# Mutations in an antibody Fv against an Actinomycetes amine oxidase

Target amine oxidase, possibly a single domain: MTTVEVDWVDVEERLPHEGAAVLGAVTCRYRDGKDVWLVLPMHFRRIHPDESTGAEIRNVFIDADDVLRKPYGGDTEEQVTHWVEYPCLPGTSVRQIVGDDVHSAIAAARQD

Starting Fv: VH: QITLKESGPTLVKPTQTLTLTCTVSGFSLSNFAMHWIRQPPGKALEWLGVILRRDKKVYNAAFMSRLTITKDNSKNQVVLTMNNMDPVDTATYYCARDEQNDNFLAYWGQGTLVTVSS VL: DIQMTQSPSSLSASVGDRVTITCKASQDIYDFLAWYQQKPGKAPKLLIYDTRILHTGVPDRFSGSGYGTDFTFTISSLQPEDIATYFCQQYLYLPYTFGQGTKLEIK

A model of the two together, with the target as the first chain:
């Protein structure tokens, strides 16, 4: 069994790079008035088109259901407090391998 | 209109403590992160640190042992304190506003030159 | 610390010339790069952020490109008011760091 440590990044300190796949620490309020803080898989866009206006929205996290959430700390409905990138593929320093190298990379990782 | 203005002593002796005040208007400090940056004469800018809008402070490790940034939202002031000044600390000191926690800086003060000499 | 190295350190060009300045980061900074203009005795003025996005009010003769470690700043047609020092900034990793600057003169 392999464990990894994660260092949550406060959105006030630093935002992810364009297109980063992250785990986001999200806060929101349920209809019954209870606050929640939970982890969601997300990706980050530094510039995202607003469907309703056609304008560009800066710095948004987008979940698997295409719900947009802003970095926490402003005056608006900002919901993401922290983020962390996914761990790299086993035995590698990358999060994605495509094409002919996939099998050899898997074989190398399994022999460690 | 958004303004930032640095004020404080222009001459400091070695080993003394520097205190600079950035006074802002046209916005609330509770809504923006504020950075301090300095520029030694003829040299590159050096980032010193930031106070985030909820008062967390992040410092450049090179200055961390002698640097303090504080703010007072009610006075619209951000204060830089730097202990144990040395002639190499002679520079123009700037405060600047961060727009969306992006860490690039669109609004700068005019800067204040601080000379450290005996 | 991430080193930001600019080239050239100075250059002279004529009004109307295309001017190119480069900035190299010692590590991958993706697109977290800004360009500033600084005139003597003045604070820096932000021109470009996120490598290529013009700050509000900046003329479109200014442009930026690059990704990762190698970045380029271009003035498509140099104007007399563009005499200044230009420098890049990375803002991905602490401490945030600036290039040493490129002094631009009109010949």
């Amino acid at each position: 069994m392999t464990t990894v440590e994660v260092d949550w990044v406060d959105v006030e300190e630093r935002l992810p790079h364009e297109g980063a796949a992250v785990l986001g620490a999200v806060t929101c309020r349920y209809r019954d008035g209870k606050d929640v803080w939970l982890v969601l898989p997300m990706h980050f866009r530094r510039i995202h088109p607003d469907e309703s206006t056609g304008a560009e929205i800066r710095n948004v996290f987008i979940d698997a259901d295409d719900v947009l959430r802003k970095p926490y700390g402003g005056d608006t409905e900002e919901q993401v407090t922290h983020w962390v990138e996914y761990p790299c593929l086993p035995g590698t320093s990358v999060r994605q391998i495509v094409g002919d190298d996939v099998h050899s990379a898997i074989a190398a990782a399994r022999q460690d | 209109q958004i303004t930032l203005k640095e004020s404080g002593p222009t001459l400091v002796k070695p080993t003394q403590t520097l205190t600079l005040t950035c006074t802002v208007s046209g916005f609330s400090l509770s809504n923006f992160a504020m950075h301090w940056i300095r520029q030694p004469p003829g040299k590159a800018l050096e980032w010193l640190g930031v106070i985030l809008r909820r008062d967390k402070k992040v410092y450049n490790a090179a200055f961390m042992s002698r640097l303090t940034i504080t703010k007072d939202n009610s006075k619209n002031q951000v204060v830089l304190t730097m202990n144990n000044m040395d002639p190499v600390d002679t520079a123009t000191y700037y405060c600047a506003r961060d727009e969306q926690n992006d860490n690039f800086l669109a609004y700068w003060g005019q800067g204040t030159l601080v000379t450290v000499s005996s | 610390d991430i080193q930001m190295t600019q080239s050239p350190s100075s250059l002279s060009a004529s009004v109307g010339d295309r001017v190119t300045i480069t900035c190299k980061a010692s590590q991958d900074i993706y697109d977290f790069l800004a360009w500033y203009q600084q005139k003597p005795g003045k604070a820096p003025k932000l021109l470009i952020y996120d490598t290529r996005i013009l700050h509000t009010g900046v003329p479109d003769r200014f442009s930026g490109s690059g990704y990762g470690t190698d970045f380029t700043f271009t003035i498509s047609s140099l104007q007399p008011e563009d005499i200044a020092t230009y420098f890049c900034q990375q803002y991905l990793y602490l401490p945030y760091t600036f290039g040493q600057g490129t002094k631009l003169e009109i010949k």

The site includes an acid-rich loop from Asp10 to His17, a basic patch formed by Arg46 and Arg58 beside Asn59, and a loop from Lys70 to Asp75. Binder residues carry H: or L: for the heavy or light chain, target residues have no prefix, and numbering is sequential along each chain.

All structures and effects here come from computational prediction, not measurement. Each design is compared with the parent sequence, the best so far. The first parent is the starting Fv, which has no reliably predicted placement on the target.

## H:Leu52Pro

Carrying H:Leu52Pro, the Fv is predicted to bind more weakly than the parent sequence. Neither version docks convincingly, so contacts cannot explain the loss, although proline may distort the CDR-H2 backbone. Leucine stays.

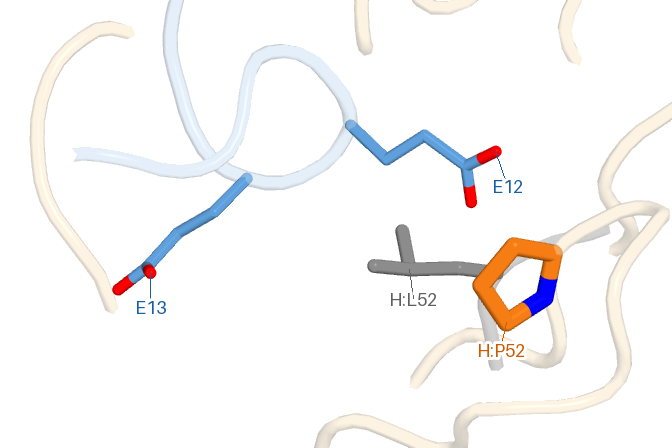
H:Leu52Pro near Glu12 and Glu13, with the old side chain gray, the new one orange and target residues blue. The close-ups each come from a single predicted structure, whose polar contacts are dashed; the text follows the consensus of the predictions, so the two can differ.

## H:Gln100Glu/H:Asn101Gly

With H:Gln100Glu/H:Asn101Gly, predicted binding stays put. In CDR-H3, the glutamate forms a salt bridge with Lys70, and both new residues make backbone hydrogen bonds to Tyr72. The parent offers no dependable pose for comparison, and the pair is dropped.

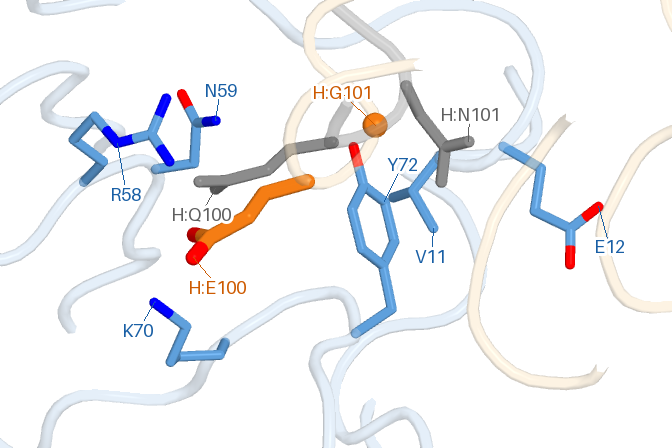
H:Gln100Glu/H:Asn101Gly with Arg58, Asn59, Lys70 and Tyr72.

## H:Ser30Lys/L:Leu92Tyr

H:Ser30Lys/L:Leu92Tyr yields a binder expected to grip the target far more firmly. L:Tyr92 in CDR-L3 lies against Arg14 and hydrogen-bonds to it, while H:Lys30 in CDR-H1 has no stable contact. A ring bearing a hydroxyl suits arginine's flat, polar end, making tyrosine the likelier contributor, but this design does not separate the two. Both enter the parent sequence.

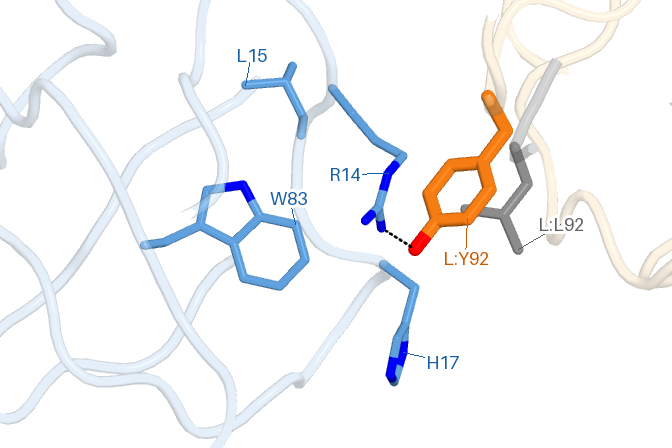
L:Leu92Tyr with Arg14, Leu15, His17 and Trp83.

## H:Asp98Asn

The computed read on H:Asp98Asn is a gain in affinity. Neither residue at this CDR-H3 position holds a target contact. Elsewhere, H:Asn101 gains a backbone hydrogen bond to Asn59, and H:Arg53 shifts its packing from Gly73 to Tyr72. Removing the charge may act indirectly, letting the loops settle differently. The mutation is carried forward.

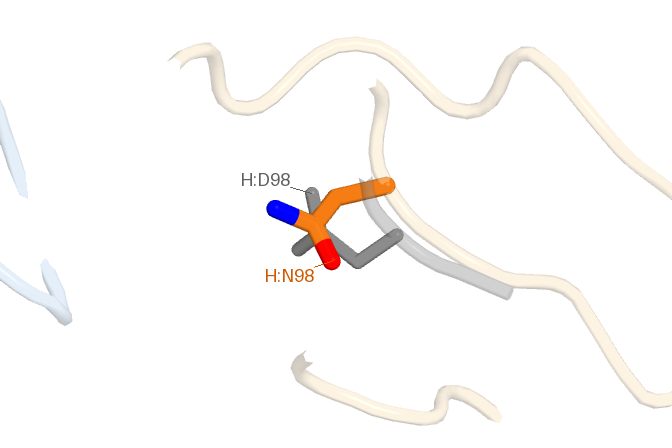
H:Asp98Asn, with no target residue near enough to draw.

## L:Tyr93Asp

The predicted effect of L:Tyr93Asp is that binding gets neither stronger nor weaker. Tyrosine at this CDR-L3 position rests against Arg14, and aspartate keeps that contact while adding a salt bridge. The cost of stripping water from the charges may cancel their attraction. The parent is unchanged.

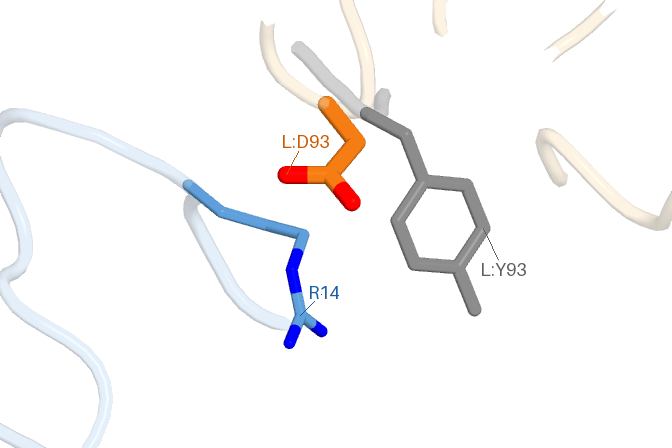
L:Tyr93Asp beside Arg14.

## L:Tyr93Phe

Carrying L:Tyr93Phe, the Fv is modelled as binding no differently from the parent sequence. Phenylalanine meets Arg14 as tyrosine does, which suggests the hydroxyl contributes little here. Tyrosine is retained.

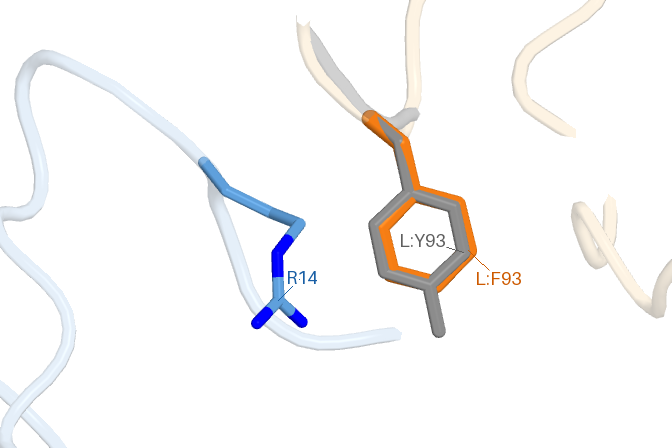
L:Tyr93Phe beside Arg14.

## H:Arg53His/L:Tyr93Asp

With H:Arg53His/L:Tyr93Asp, computed binding holds level. In CDR-H2, histidine gives up arginine's salt bridges to Glu12 and Glu78 but adds a hydrogen bond to Glu12. It keeps the backbone bond to Glu12 and the packing against Glu12 and Tyr72. L:Asp93 again pairs with Arg14, and H:Gln100 gains contact with Gly74. Since L:Tyr93Asp alone is neutral, the bridges from H:Arg53 appear replaceable. Neither mutation is kept.

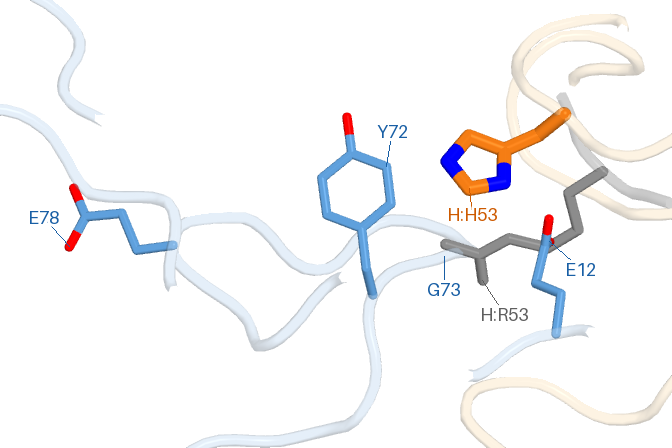
H:Arg53His with Glu12, Tyr72, Gly73 and Glu78.

## H:Val58Thr/L:Asp50Tyr

H:Val58Thr/L:Asp50Tyr yields a binder predicted to hold on about as firmly as the parent. Threonine only grazes Glu13, where valine sits against it. In CDR-L2, tyrosine trades salt bridges with Arg46 and Arg58 for packing against Arg46. L:Phe32 loses its contacts with Leu15 and Arg46, while L:Tyr92 gains a backbone hydrogen bond to Arg14. These shifts may offset one another, and the parent stands.

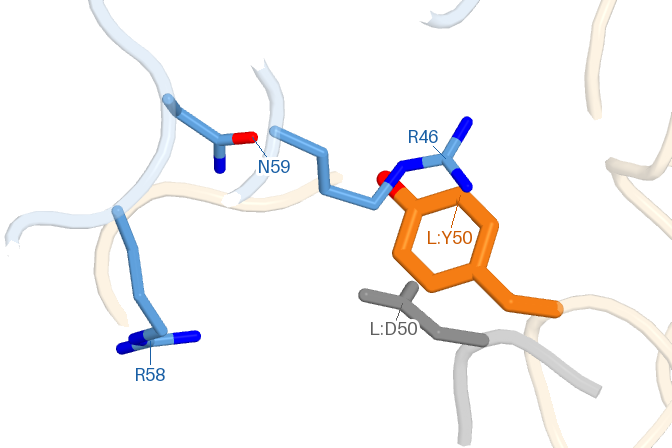
L:Asp50Tyr with Arg46, Arg58 and Asn59.

## H:Ala106Leu/L:Ile53Phe

For H:Ala106Leu/L:Ile53Phe, the prediction is no real difference in affinity. Position H:106 makes no lasting contact with either side chain. L:Ile53 only brushes Arg58, whereas phenylalanine lies against Ile47. That hydrophobic contact may be too peripheral to matter, and the pair is set aside.

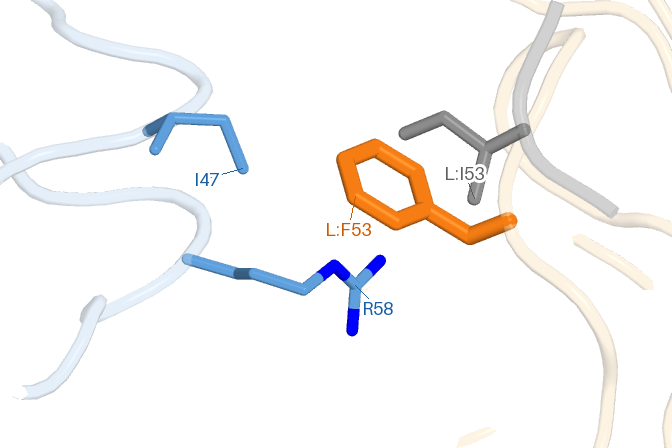
L:Ile53Phe with Ile47 and Arg58.

## H:Lys56Tyr/L:Asp31Asn

The expected effect of H:Lys56Tyr/L:Asp31Asn is weaker binding. H:Lys56 bridges to Asp10 and Glu13, but tyrosine finds no steady partner. In CDR-L1, asparagine reduces a salt bridge with Arg46 to a hydrogen bond. Lost charge pairing is a plausible cause, though either mutation could account for it. Both are discarded.

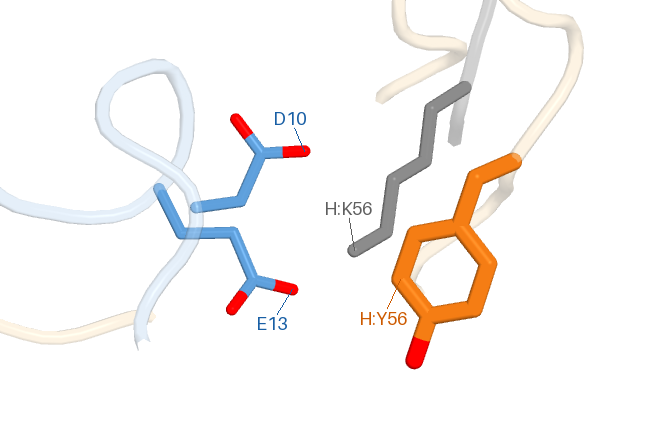
H:Lys56Tyr with Asp10 and Glu13.

## H:Asn103His/L:Tyr92Ala

Carrying H:Asn103His/L:Tyr92Ala, the Fv is predicted to bind much like the parent sequence. H:Asn103 only skims Val11 through Leu15. Histidine fits against Glu12 through Leu15 and Tyr72, and hydrogen-bonds to Tyr72 and the backbone of Val11 and Glu12. Meanwhile, alanine loses tyrosine's hydrogen bond and most of its contact with Arg14. A gain in one chain may mask a loss in the other, but neither mutation is tested alone. Neither is adopted.

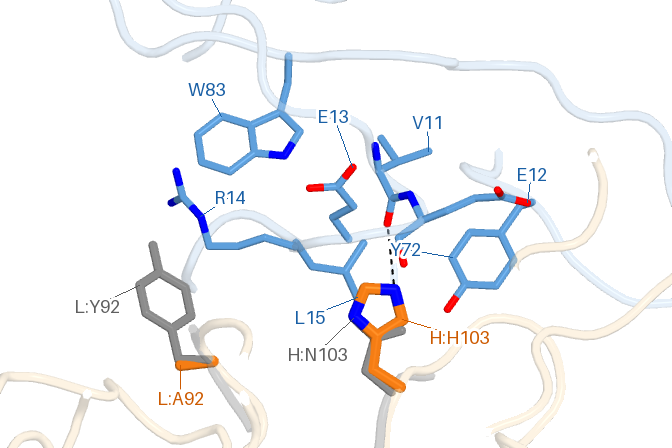
H:Asn103His/L:Tyr92Ala with Val11 through Leu15, Tyr72 and Trp83.

## H:Asn103Leu/L:Tyr93Asp

With H:Asn103Leu/L:Tyr93Asp, modelled binding stays about where it is. Leucine turns asparagine's glancing contacts into packing against Glu12, Arg14 and Leu15, and aspartate adds its salt bridge to Arg14. As L:Tyr93Asp is neutral alone, hydrophobic bulk beside this largely charged stretch seems to add little. The parent stays.

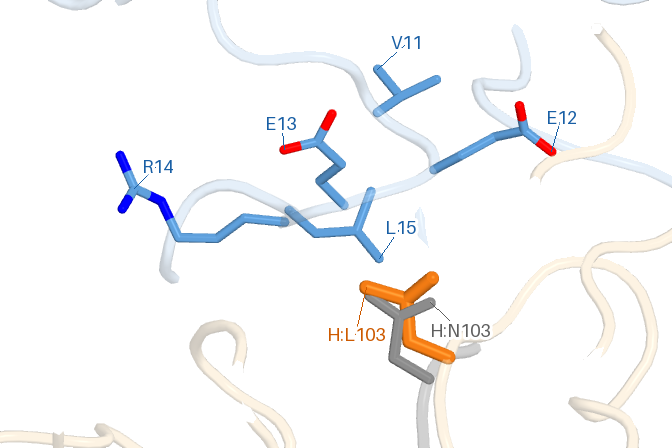
H:Asn103Leu with Val11 through Leu15.

## L:Tyr92Pro

L:Tyr92Pro yields a binder computed to grip less firmly. Proline still lies against Arg14 but loses the hydrogen bond. This single mutation supports a role for tyrosine, although proline may also strain CDR-L3, given that alanine is tolerated here alongside H:Asn103His. Tyrosine remains.

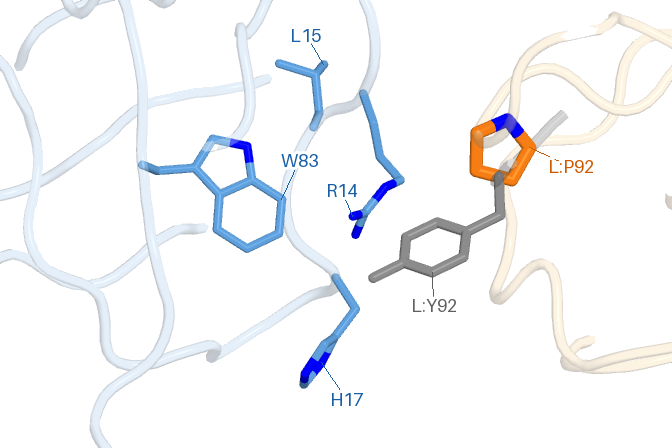
L:Tyr92Pro with Arg14, Leu15, His17 and Trp83.

## L:Asp50Ser

The computed read on L:Asp50Ser is essentially unchanged affinity. Serine replaces the salt bridges to Arg46 and Arg58 with a hydrogen bond to Arg46. Together with the tyrosine variant, this suggests the charge is dispensable, perhaps because L:Asp31 also serves the basic patch. The mutation is not carried forward.

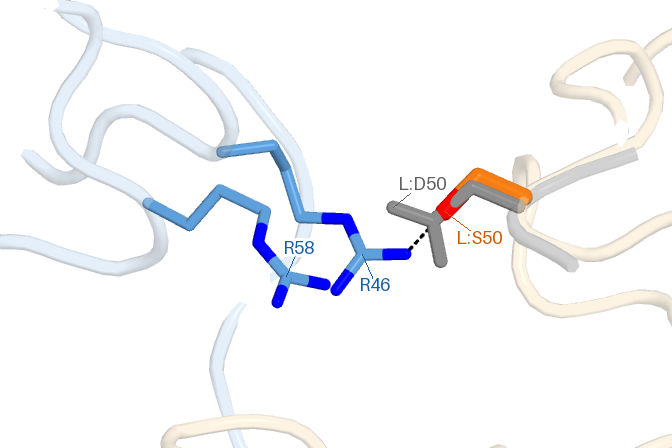
L:Asp50Ser with Arg46 and Arg58.

## H:Leu52Arg/H:Lys56His

The predicted effect of H:Leu52Arg/H:Lys56His is that binding gets far weaker. Arginine keeps leucine's packing against Glu12 and takes over the salt bridges to Asp10 and Glu13, which H:56 loses as histidine. The same acids still have a partner, so the contacts alone do not explain so large a drop. The charge may need to come from H:56, or arginine may fit poorly at H:52. The pair is dropped.

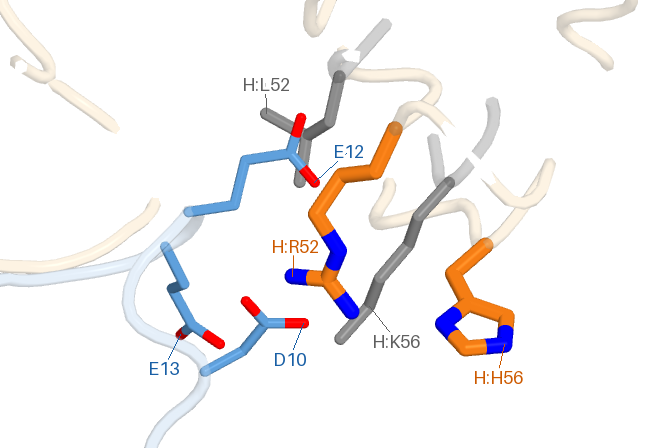
H:Leu52Arg/H:Lys56His with Asp10, Glu12 and Glu13.

## L:Phe32Gln/L:Tyr92Leu

Carrying L:Phe32Gln/L:Tyr92Leu, the Fv is expected to be a weaker binder than the parent sequence. L:Phe32 nestles against Leu15, Pro16 and Arg46, while glutamine keeps only Arg46. Leucine contacts Arg14 without tyrosine's hydrogen bond. The lost nonpolar packing, the lost bond or both may be responsible. Both aromatic residues stay.

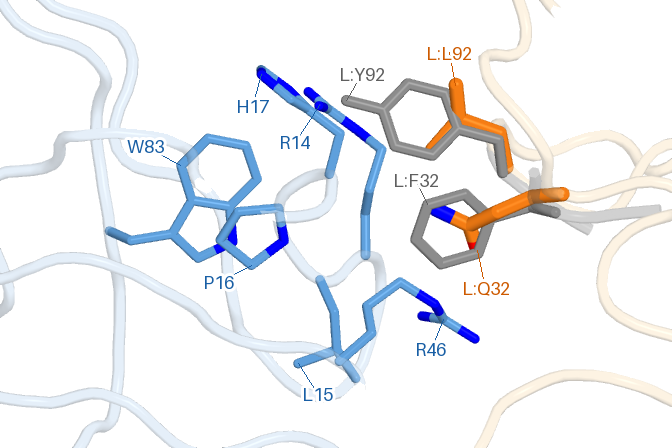
L:Phe32Gln/L:Tyr92Leu with Arg14, Leu15, Pro16 and Arg46.

## H:Arg53Gly/H:Arg54Lys

With H:Arg53Gly/H:Arg54Lys, predicted binding goes up. Glycine sheds the packing and salt bridges of H:Arg53 but keeps its backbone bond to Glu12. H:Lys54 preserves arginine's bridges to Asp10 and Glu12 and its contact with Tyr72, adding a backbone bond to Glu12 and packing against Glu12 and Thr81.

CDR-H1 also engages: H:Lys30 makes a backbone bond to Tyr72, and H:Asn31 meets Gly73 and bonds to the Gly74 backbone. Less bulk may let the heavy chain sit closer, though the mutations' shares are unknown. Both join the parent sequence.

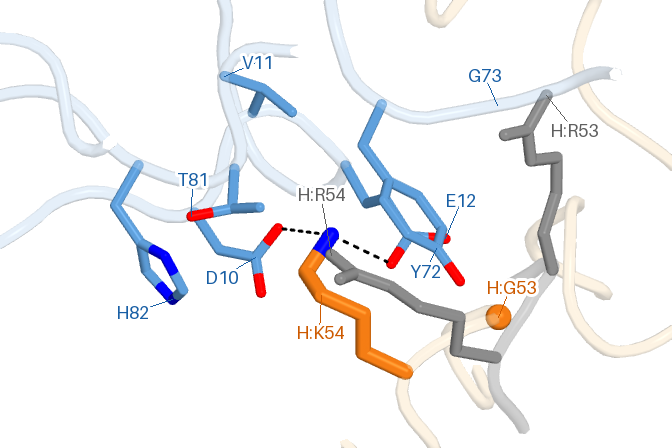
H:Arg53Gly/H:Arg54Lys with Asp10, Glu12, Tyr72, Gly73 and Thr81.

## H:Val58His/H:Asn101Val

H:Val58His/H:Asn101Val yields a binder modelled as gripping far less firmly. Histidine keeps the Glu13 contact. H:Val101 retains only packing against Pro71, losing the Lys70 contact and the hydrogen bonds to Asn59 and the backbone of Pro71 and Gly73. The contacts just gained by CDR-H1 vanish too, although H:Asn103 gains a bond to the Glu13 backbone and L:Phe32 reaches His17. Valine's side chain cannot hydrogen-bond, making it the likelier cause, but it is not isolated. Neither mutation is kept.

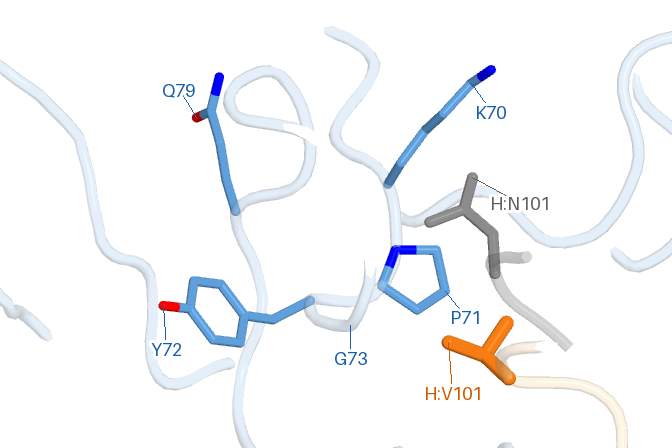
H:Asn101Val with Lys70, Pro71, Tyr72, Gly73 and Gln79.

## Final sequence and target preferences

The best design carries H:Ser30Lys/H:Arg53Gly/H:Arg54Lys/H:Asp98Asn/L:Leu92Tyr. It has a confidently modelled interface and is predicted to bind far better than the starting Fv.

Final Fv: VH: QITLKESGPTLVKPTQTLTLTCTVSGFSLKNFAMHWIRQPPGKALEWLGVILGKDKKVYNAAFMSRLTITKDNSKNQVVLTMNNMDPVDTATYYCARNEQNDNFLAYWGQGTLVTVSS VL: DIQMTQSPSSLSASVGDRVTITCKASQDIYDFLAWYQQKPGKAPKLLIYDTRILHTGVPDRFSGSGYGTDFTFTISSLQPEDIATYFCQQYYYLPYTFGQGTKLEIK

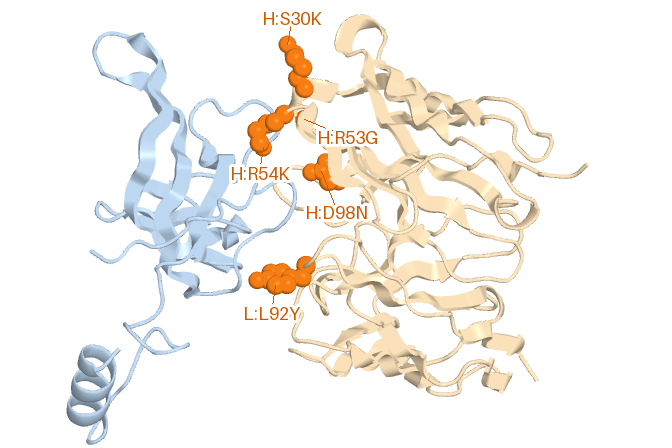
The whole final complex, with the target pale blue, the binder pale orange and side chains that differ from the start as orange spheres.

The predictions favor lysines at H:54 and H:56 facing the acidic Asp10, Glu12 and Glu13, with leucine at H:52 and glycine accompanying them at H:53. Along Lys70 to Gly74, they favor compact polar side chains that bond to the target's backbone, as H:Asn31 and H:Asn101 do, with a neutral H:Asn98 in support. In the light chain, they favor tyrosine at L:92 against Arg14 and phenylalanine at L:32 over Leu15 and Pro16. L:Asp31 and H:Asp102 supply acids for Arg46 and Arg58, though the latter is untested.

Positions L:50, L:93 and H:103 appear tolerant, and extra salt bridges or packing do not by themselves raise predicted affinity. The predictions argue against proline at H:52 or L:92 and, on the evidence of paired mutations, against moving the positive charge off H:56, replacing the rings at L:32 and L:92 together, or putting a nonpolar side chain such as valine at H:101.